Fitting an antibody to a tyrosine-rich surface of an alcohol dehydrogenase

An exposed tyrosine asks two things of a partner: nonpolar cover for its ring and a hydrogen bond for its hydroxyl. This site, on an alcohol dehydrogenase sequence from Actinomycetota, offered several tyrosines among proline-bearing loops and acidic side chains. Every structure and binding outcome described here came from computation rather than experiment.

Target: MIIRECSRPSCRGEAVTTLTYDYRDSLVVVGPLSPTPEPHSYDLCAVHTDRLSAPQGWQIVRYVVAD

Starting antibody Fv: VH: QVQLVQSGAEVKKPGSSVKVSCKASGGYFSMESISWVRQAPGQGLEWMGGIAPFIDVTNYAQKFQGRVTITADESTSTAYMELSSLRSEDTAVYYCARDGSYRRSRRYGIVDANVIWGQGTTVTVSS VL: QSALTQPASVSASPGQSITISCTGTSSDSGILDYVSWYQQHPGKAPKLLIFDVTGRPSGVSHRFSGSKSGNTASLTISGLQAEDEADYYCASDAERQHYVFGTGTKVTVL

In silico complex, binder last:
């Protein structure tokens, strides 16, 4: 069984989002936890999702998947 | 224009350690997710591990667990890979790479991918 | 050893097409979900050719295409040219913390 915990060091929170980078548009893209682990992505708990901030020149895009 | 410039070639004795640097320029370092890949002479590519400073995550390939340490110094925009207890089979070219391959949600899609490689650092381990 | 196996070499004449296979050693259907392909000329760093099984980076020739079926991913080079003579590697993240390269394929242009 794959354990989906927050990727942050020392965090024991359950992951609820998946974070990826978009280097072309300088975006940090955060959405609902992916169905399976994805390459070049990271999982975050709700607390760390809410605390994200981007450096100057980057944006954080948060989305919800519509069915 | 991100560039990755690596430290120079090294000659090491068995049992010692090597620390290779990878300086990023032209980008914002905390966003540089850096991987380390090596290639022994006449051999294939071998992933060693990587670091994502923005989220403070470091991963290691099982083969190198316990011998490799990957770190980043944001003040100098430099990533490091240190390999300890060197053996002759550790003779290789060591690359750092910023992996720009990524997957987004269905709404945003995958737009493009660009992997930036350092020039490579030759490490020779010999008696 | 490597979870991804490639033929050691493939050769063809200019203008022909070749296909390089990348076969997983496990029947786990996730191992090839996110396959990349790299080209490496002697003495140079690798270059990304294909990401996410079929995606082609900007600036990469349409002669390169990727696909997968079952437990095998494939890179096809059509209209083979002299500069395509190089080593080619598939790569996959079978688990997020366990990235792996394939065994590599030398392509020779006759």
């Amino acid at each position: 069984m794959i354990i989906r915990e927050c990727s942050r060091p020392s965090c024991r929170g359950e992951a609820v989002t998946t974070l990826t980078y978009d280097y072309r548009d300088s975006l940090v893209v955060v959405g609902p936890l992916s169905p399976t682990p994805e390459p070049h992505s990271y999982d975050l708990c709700a607390v760390h999702t809410d605390r994200l901030s981007a450096p100057q020149g980057w944006q954080i895009v948060r989305y919800v998947v519509a069915d | 224009q991100v560039q990755l410039v690596q430290s120079g070639a090294e000659v090491k004795k068995p049992g010692s350690s090597v620390k290779v640097s990878c300086k990023a320029s032209g980008g914002y370092f905390s966003m540089e997710s850096i991987s380390w890949v090596r290639q022994a002479p006449g051999q294939g590519l071998e992933w060693m591990g990587g670091i994502a400073p923005f989220i403070d995550v470091t991963n290691y390939a099982q083969k190198f667990q316990g011998r490799v340490t990957i770190t980043a110094d944001e003040s100098t925009s430099t990533a490091y890979m240190e390999l300890s207890s060197l053996r002759s089979e550790d003779t290789a070219v060591y690359y750092c790479a910023r992996d720009g391959s990524y997957r987004r949600s269905r709404r945003y899609g995958i737009v493009d991918a660009n992997v930036i490689w350092g020039q490579g650092t030759t490490v020779t381990v010999s008696s | 050893q490597s979870a991804l196996t490639q033929p050691a070499s493939v050769s063809a004449s200019p203008g022909q097409s070749i296909t390089i296979s990348c076969t997983g050693t496990s029947s786990d259907s996730g191992i090839l979900d996110y396959v990349s392909w790299y080209q490496q000329h002697p003495g140079k760093a690798p270059k990304l050719l294909i990401f996410d099984v079929t995606g082609r980076p900007s600036g990469v020739s349409h002669r390169f295409s990727g696909s997968k079926s079952g437990n095998t991913a494939s890179l096809t080079i059509s209209g083979l040219q002299a500069e395509d003579e190089a080593d080619y590697y598939c790569a996959s993240d079978a688990e997020r913390q366990h990235y792996v390269f394939g065994t590599g394929t030398k392509v020779t242009v006759l």

Numbering runs sequentially along each chain. Antibody residues are marked heavy or light, and unmarked residues belong to the target. Each trial modified the template, the best design so far.

Initially, heavy M31, S33 and F54 gathered around target Y21, while heavy A52, I55 and V57 lay against Y42. The light chain met the loop around P39.

Trial 1 combined heavy S33G, D56V, Y108S and V111A, for a predicted loss. Heavy S33 had hydrogen-bonded to Y42, heavy D56 had touched P9, and heavy Y108 had covered Y63. The variant could not be placed reliably, so the cause remained uncertain.

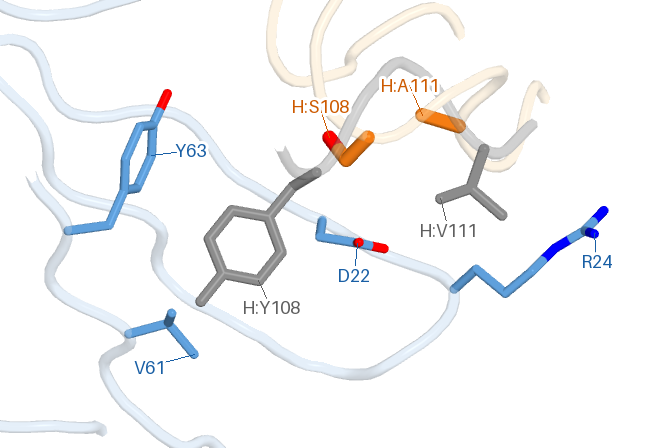
Heavy Y108S and V111A near target D22, R24, V61 and Y63, with old side chains gray, new ones orange and target residues blue. Throughout, dashed lines are the polar contacts of just the one model drawn; a bond that most other predictions lack is treated as absent in the text.

In trial 2, heavy S33W, R106I and Y108V with light R96N lowered predicted affinity. Again no dependable structure emerged. Tryptophan may have crowded the space beside Y21, and asparagine could not reproduce the salt bridge from light R96 to D43.

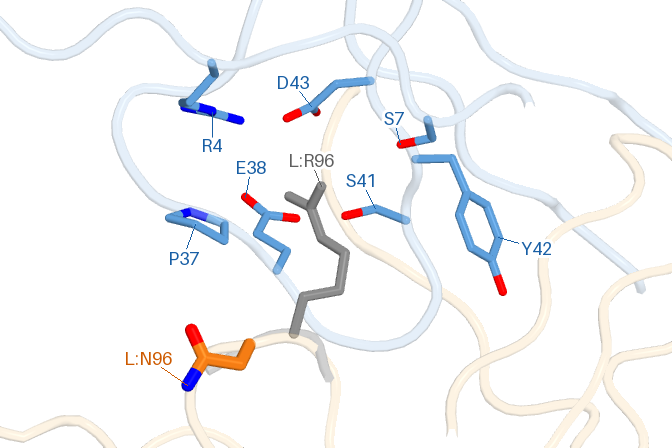
Light R96N near target R4, S41 and D43.

Trial 3 brought heavy S33D, F54Y, R103I and V111A, and a large predicted gain. Heavy D33 hydrogen-bonded to both Y21 and Y42, where the serine side chain had reached only Y42; a carboxylate readily accepts bonds from phenolic hydroxyls. Heavy Y54 kept the ring contacts with Y21, V28 and L52 and bonded to the S53 backbone. Heavy I103 traded a salt bridge with E38 for packing on D22, and heavy A111 made no lasting contact. The new hydrogen bonds plausibly contributed, and all four swaps entered the template.

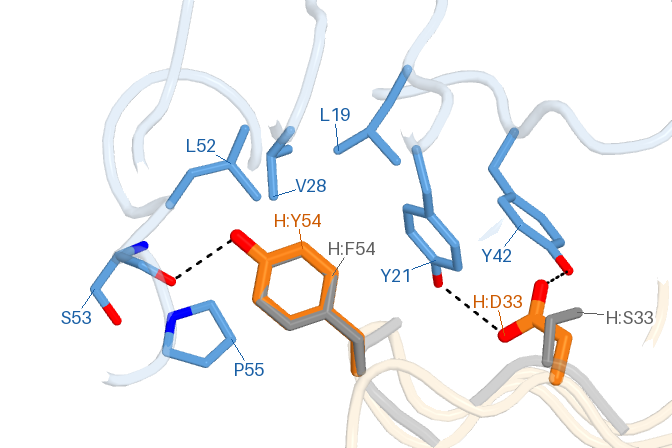
Heavy F54Y and S33D among target Y21, V28, Y42, L52 and S53.

Heavy S30R and S101F, in trial 4, were predicted to be harmless. The phenylalanine settled against H40, which serine had only grazed, but heavy Y28 left Q56 and W58. These effects may have cancelled, and the template stayed.

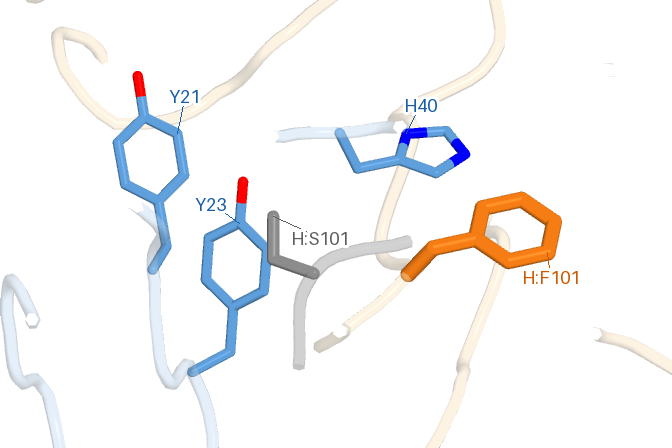
Heavy S101F near target Y21, Y23 and H40.

Trial 5 paired heavy E32F and D33E with light E95R and Q97Y, leaving predicted affinity about the same. The longer acid at heavy 33 bonded to H40 and Y42 instead of Y21 and Y42, suggesting some freedom in where a carboxylate found its partners. The other new side chains made little or no contact. None was kept.

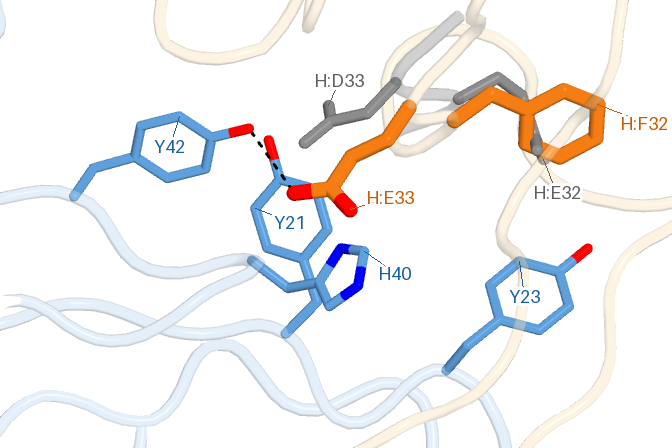
Heavy D33E and E32F near target Y21, Y23, H40 and Y42.

For trial 6, heavy A52N and light Q97Y gave a large predicted loss. The asparagine added a hydrogen bond to Y21 while still touching Y42, and light Y97 bonded to S7 and lay against Y42. Such added contacts did not explain the outcome.

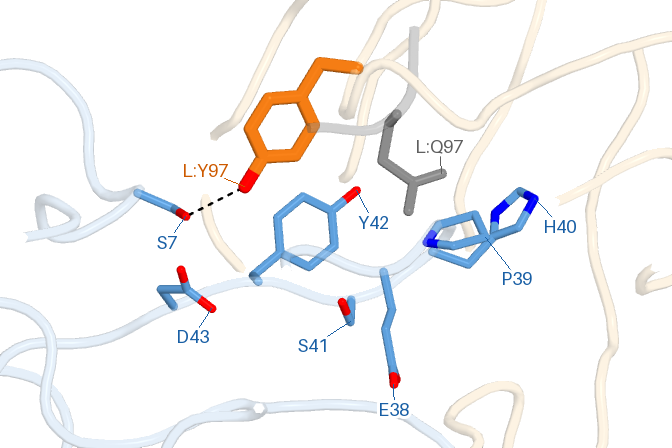
Light Q97Y near target S7, S41 and Y42.

Predicted affinity was much lower with heavy E32D, D33T, I103R and Y108G in trial 7. Threonine kept the bond to Y42 but let go of Y21. Arginine merely brushed D22, where isoleucine had packed, and glycine uncovered Y63. Any of these could have mattered.

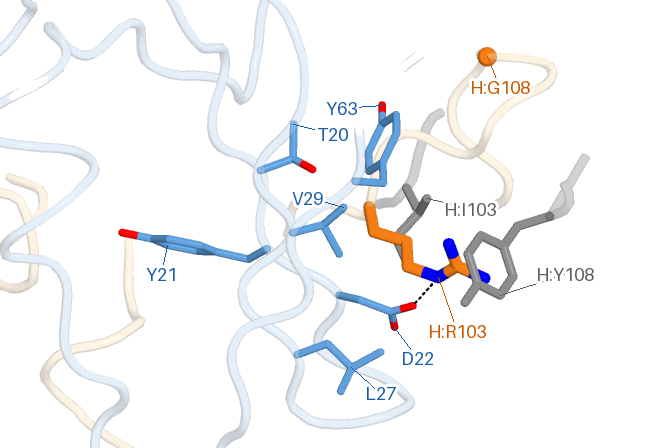
Heavy I103R and Y108G near target Y21, D22, V29 and Y63.

Trial 8, with heavy Y54F, I55L, R98P and I103L, was predicted to be harmful. Heavy F54 retained the ring contacts but had no hydroxyl for the S53 backbone. Heavy P98 gave up Y23, and heavy L103 moved from D22 to Y23 and H40. Heavy L55 extended its reach to R8 and L19, apparently too little to compensate.

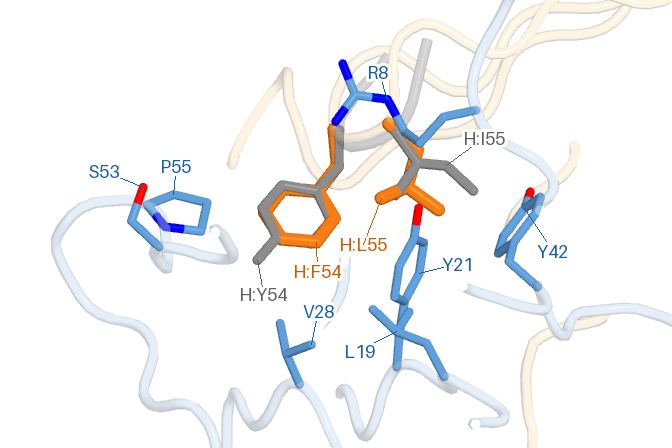
Heavy Y54F and I55L near target R8, L19, Y21, Y42 and S53.

Heavy A52N and D112S produced a large predicted loss in trial 9. The asparagine again bonded to Y21, but heavy D33 no longer packed on that ring, and heavy R98 left Y23. Heavy S112 only skimmed R24. An amide in place of alanine's methyl may have disturbed a closely fitted region.

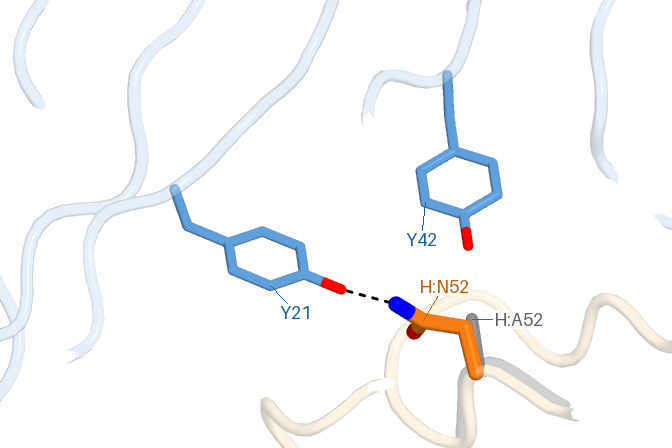
Heavy A52N beside target Y21 and Y42.

In trial 10, heavy Y28T and G100Y raised predicted affinity. Tyrosine at heavy 28 had rested on Q56 and W58; the compact threonine packed on P55 and W58 and hydrogen-bonded to W58. Heavy Y100 exchanged glycine's backbone bond to H40 for ring contact with Y23. Either improvement in fit could have been responsible, and both swaps were carried forward.

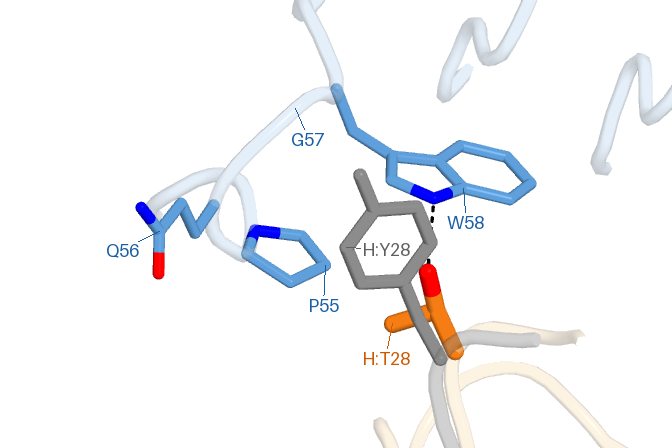
Heavy Y28T beside target P55, Q56 and W58.

Trial 11 introduced heavy M31F and I55Y, which were predicted to be very harmful. Flexible heavy M31 had fitted among Y21, P55 and W58, and heavy I55 had rested on Y42. Rigid rings may have been too bulky, though no trustworthy structure was available to show it.

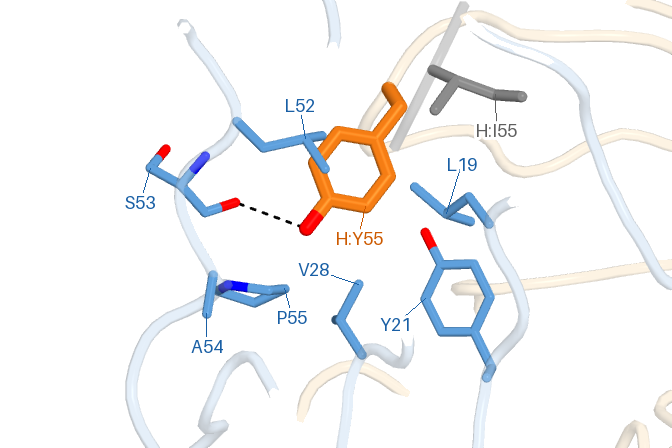
Heavy I55Y near target L19, Y21, V28 and L52.

A predicted gain followed heavy I55L, D99E and I110A with light Y99K in trial 12. Leucine kept isoleucine's contact with Y42, packed on R8 and bonded to it through the backbone. Heavy E99 stayed on H40, light K99 grazed it, and heavy A110 remained out of contact. Leucine's different branching offered a possible explanation, although the same swap had accompanied a loss in trial 8. All four joined the template.

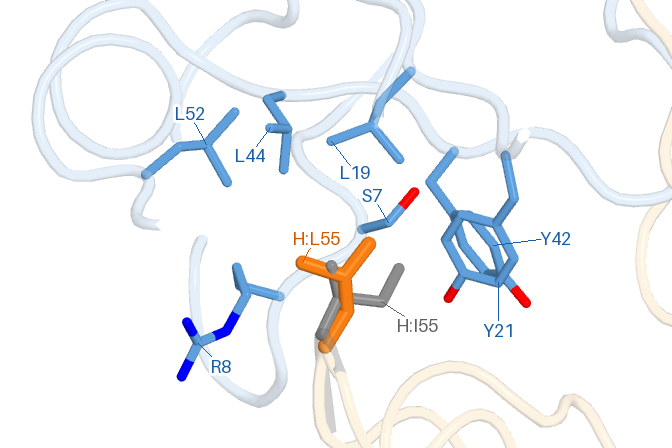
Heavy I55L near target R8, L19 and Y42.

With heavy Y54V, D56P, I103V and R107K, trial 13 gave much lower predicted affinity. Valine at heavy 54 still touched Y21 but lost V28, L52 and the S53 bond, while heavy P56 scarcely reached P9. The antibody shifted, and heavy T28 left W58. The missing ring may have helped unseat it.

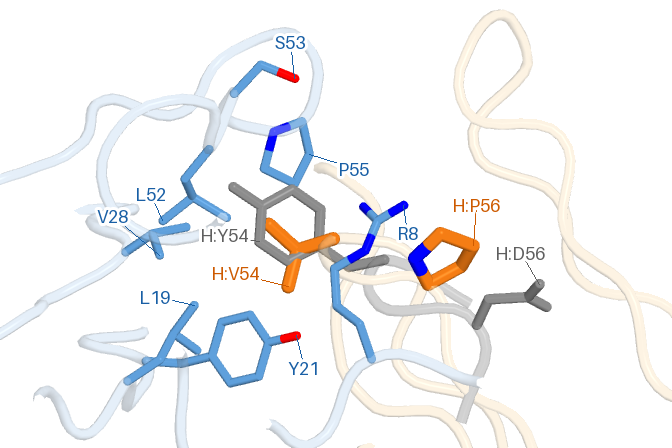
Heavy Y54V and D56P near target R8, Y21, V28, L52 and S53.

Trial 14 joined heavy A52N to light A94L, for a large predicted loss. Light L94 was peripheral, as the alanine had been. Heavy N52 bonded to both Y21 and Y42, while heavy D33 lost its bond to Y21. Three such losses with different companions implicated the asparagine, perhaps because it intruded on tyrosines already served by the acid, although it was never tested alone.

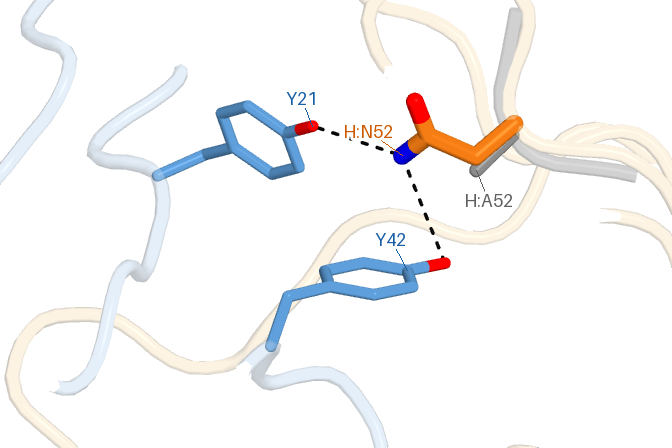
Heavy A52N between target Y21 and Y42.

Heavy Y54R, Y102F and I103L with light D93F were predicted to be strongly harmful in trial 15. Arginine bonded to S53 but abandoned Y21, V28 and L52, suggesting that polar bonds could not replace the ring's cover. Heavy F102 moved from E38 to H40, which light F93 also reached, and heavy L103 left D22. The whole antibody shifted, loosening heavy T28 and M31.

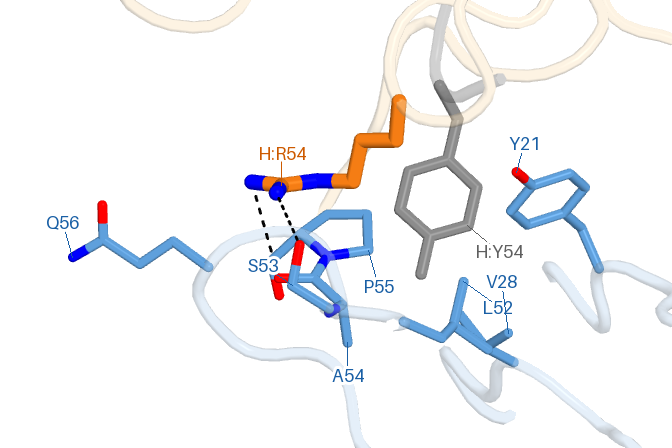
Heavy Y54R near target Y21, V28, L52, S53 and P55.

In trial 16, heavy D33S and I103L with light I31Y and Q97Y caused a large predicted loss. Serine barely reached the two tyrosines that aspartate had hydrogen-bonded. Heavy L103 moved from D22 to V29, and light Y97 exchanged glutamine's bond to the S41 backbone for one to S7. Losing the carboxylate was a likely contributor, consistent with trial 7.

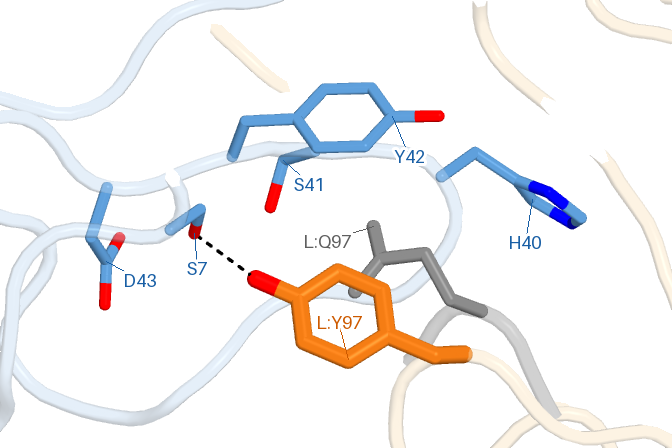
Light Q97Y near target S7, S41 and Y42.

The best design was the template from trial 12, with a confidently modelled interface and much higher predicted affinity than the start. It carried heavy Y28T, S33D, F54Y, I55L, D99E, G100Y, R103I, I110A and V111A, and light Y99K.

Final design: VH: QVQLVQSGAEVKKPGSSVKVSCKASGGTFSMEDISWVRQAPGQGLEWMGGIAPYLDVTNYAQKFQGRVTITADESTSTAYMELSSLRSEDTAVYYCAREYSYIRSRRYGAADANVIWGQGTTVTVSS VL: QSALTQPASVSASPGQSITISCTGTSSDSGILDYVSWYQQHPGKAPKLLIFDVTGRPSGVSHRFSGSKSGNTASLTISGLQAEDEADYYCASDAERQHKVFGTGTKVTVL

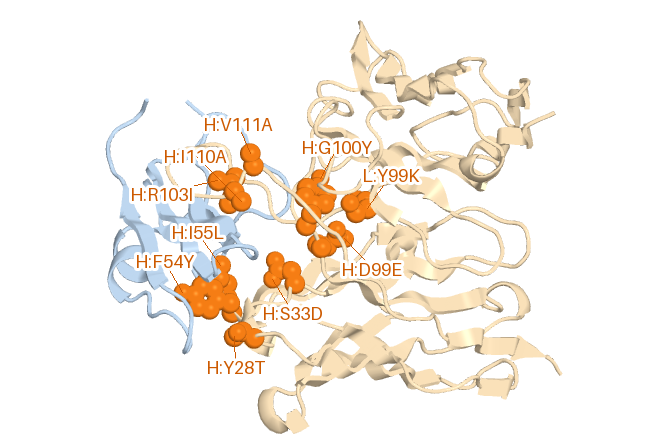
The final complex, with the target pale blue, the binder pale orange and side chains that differ from the start as orange spheres.

Because swaps came in groups, preferences at single positions remained inferences. The predictions favored an interface centered on target Y21 and Y42: an acid at heavy 33 to accept hydrogen bonds, a small alanine at heavy 52, and a tyrosine at heavy 54 to cover Y21, V28 and L52 while bonding to the S53 backbone. Flexible methionine at heavy 31 and aliphatic leucine at heavy 55 flanked this center.

Farther out, the favored design placed heavy T28 on W58, heavy Y100 on H40, heavy I103 on D22 and heavy Y108 on V61 and Y63, with light R96 pairing with D43. The predictions argued against asparagine at heavy 52, removing the acid at heavy 33 or the ring at heavy 54, and installing rings at heavy 31 and 55 together. An added hydrogen bond appeared useful only when it spared the fit already there.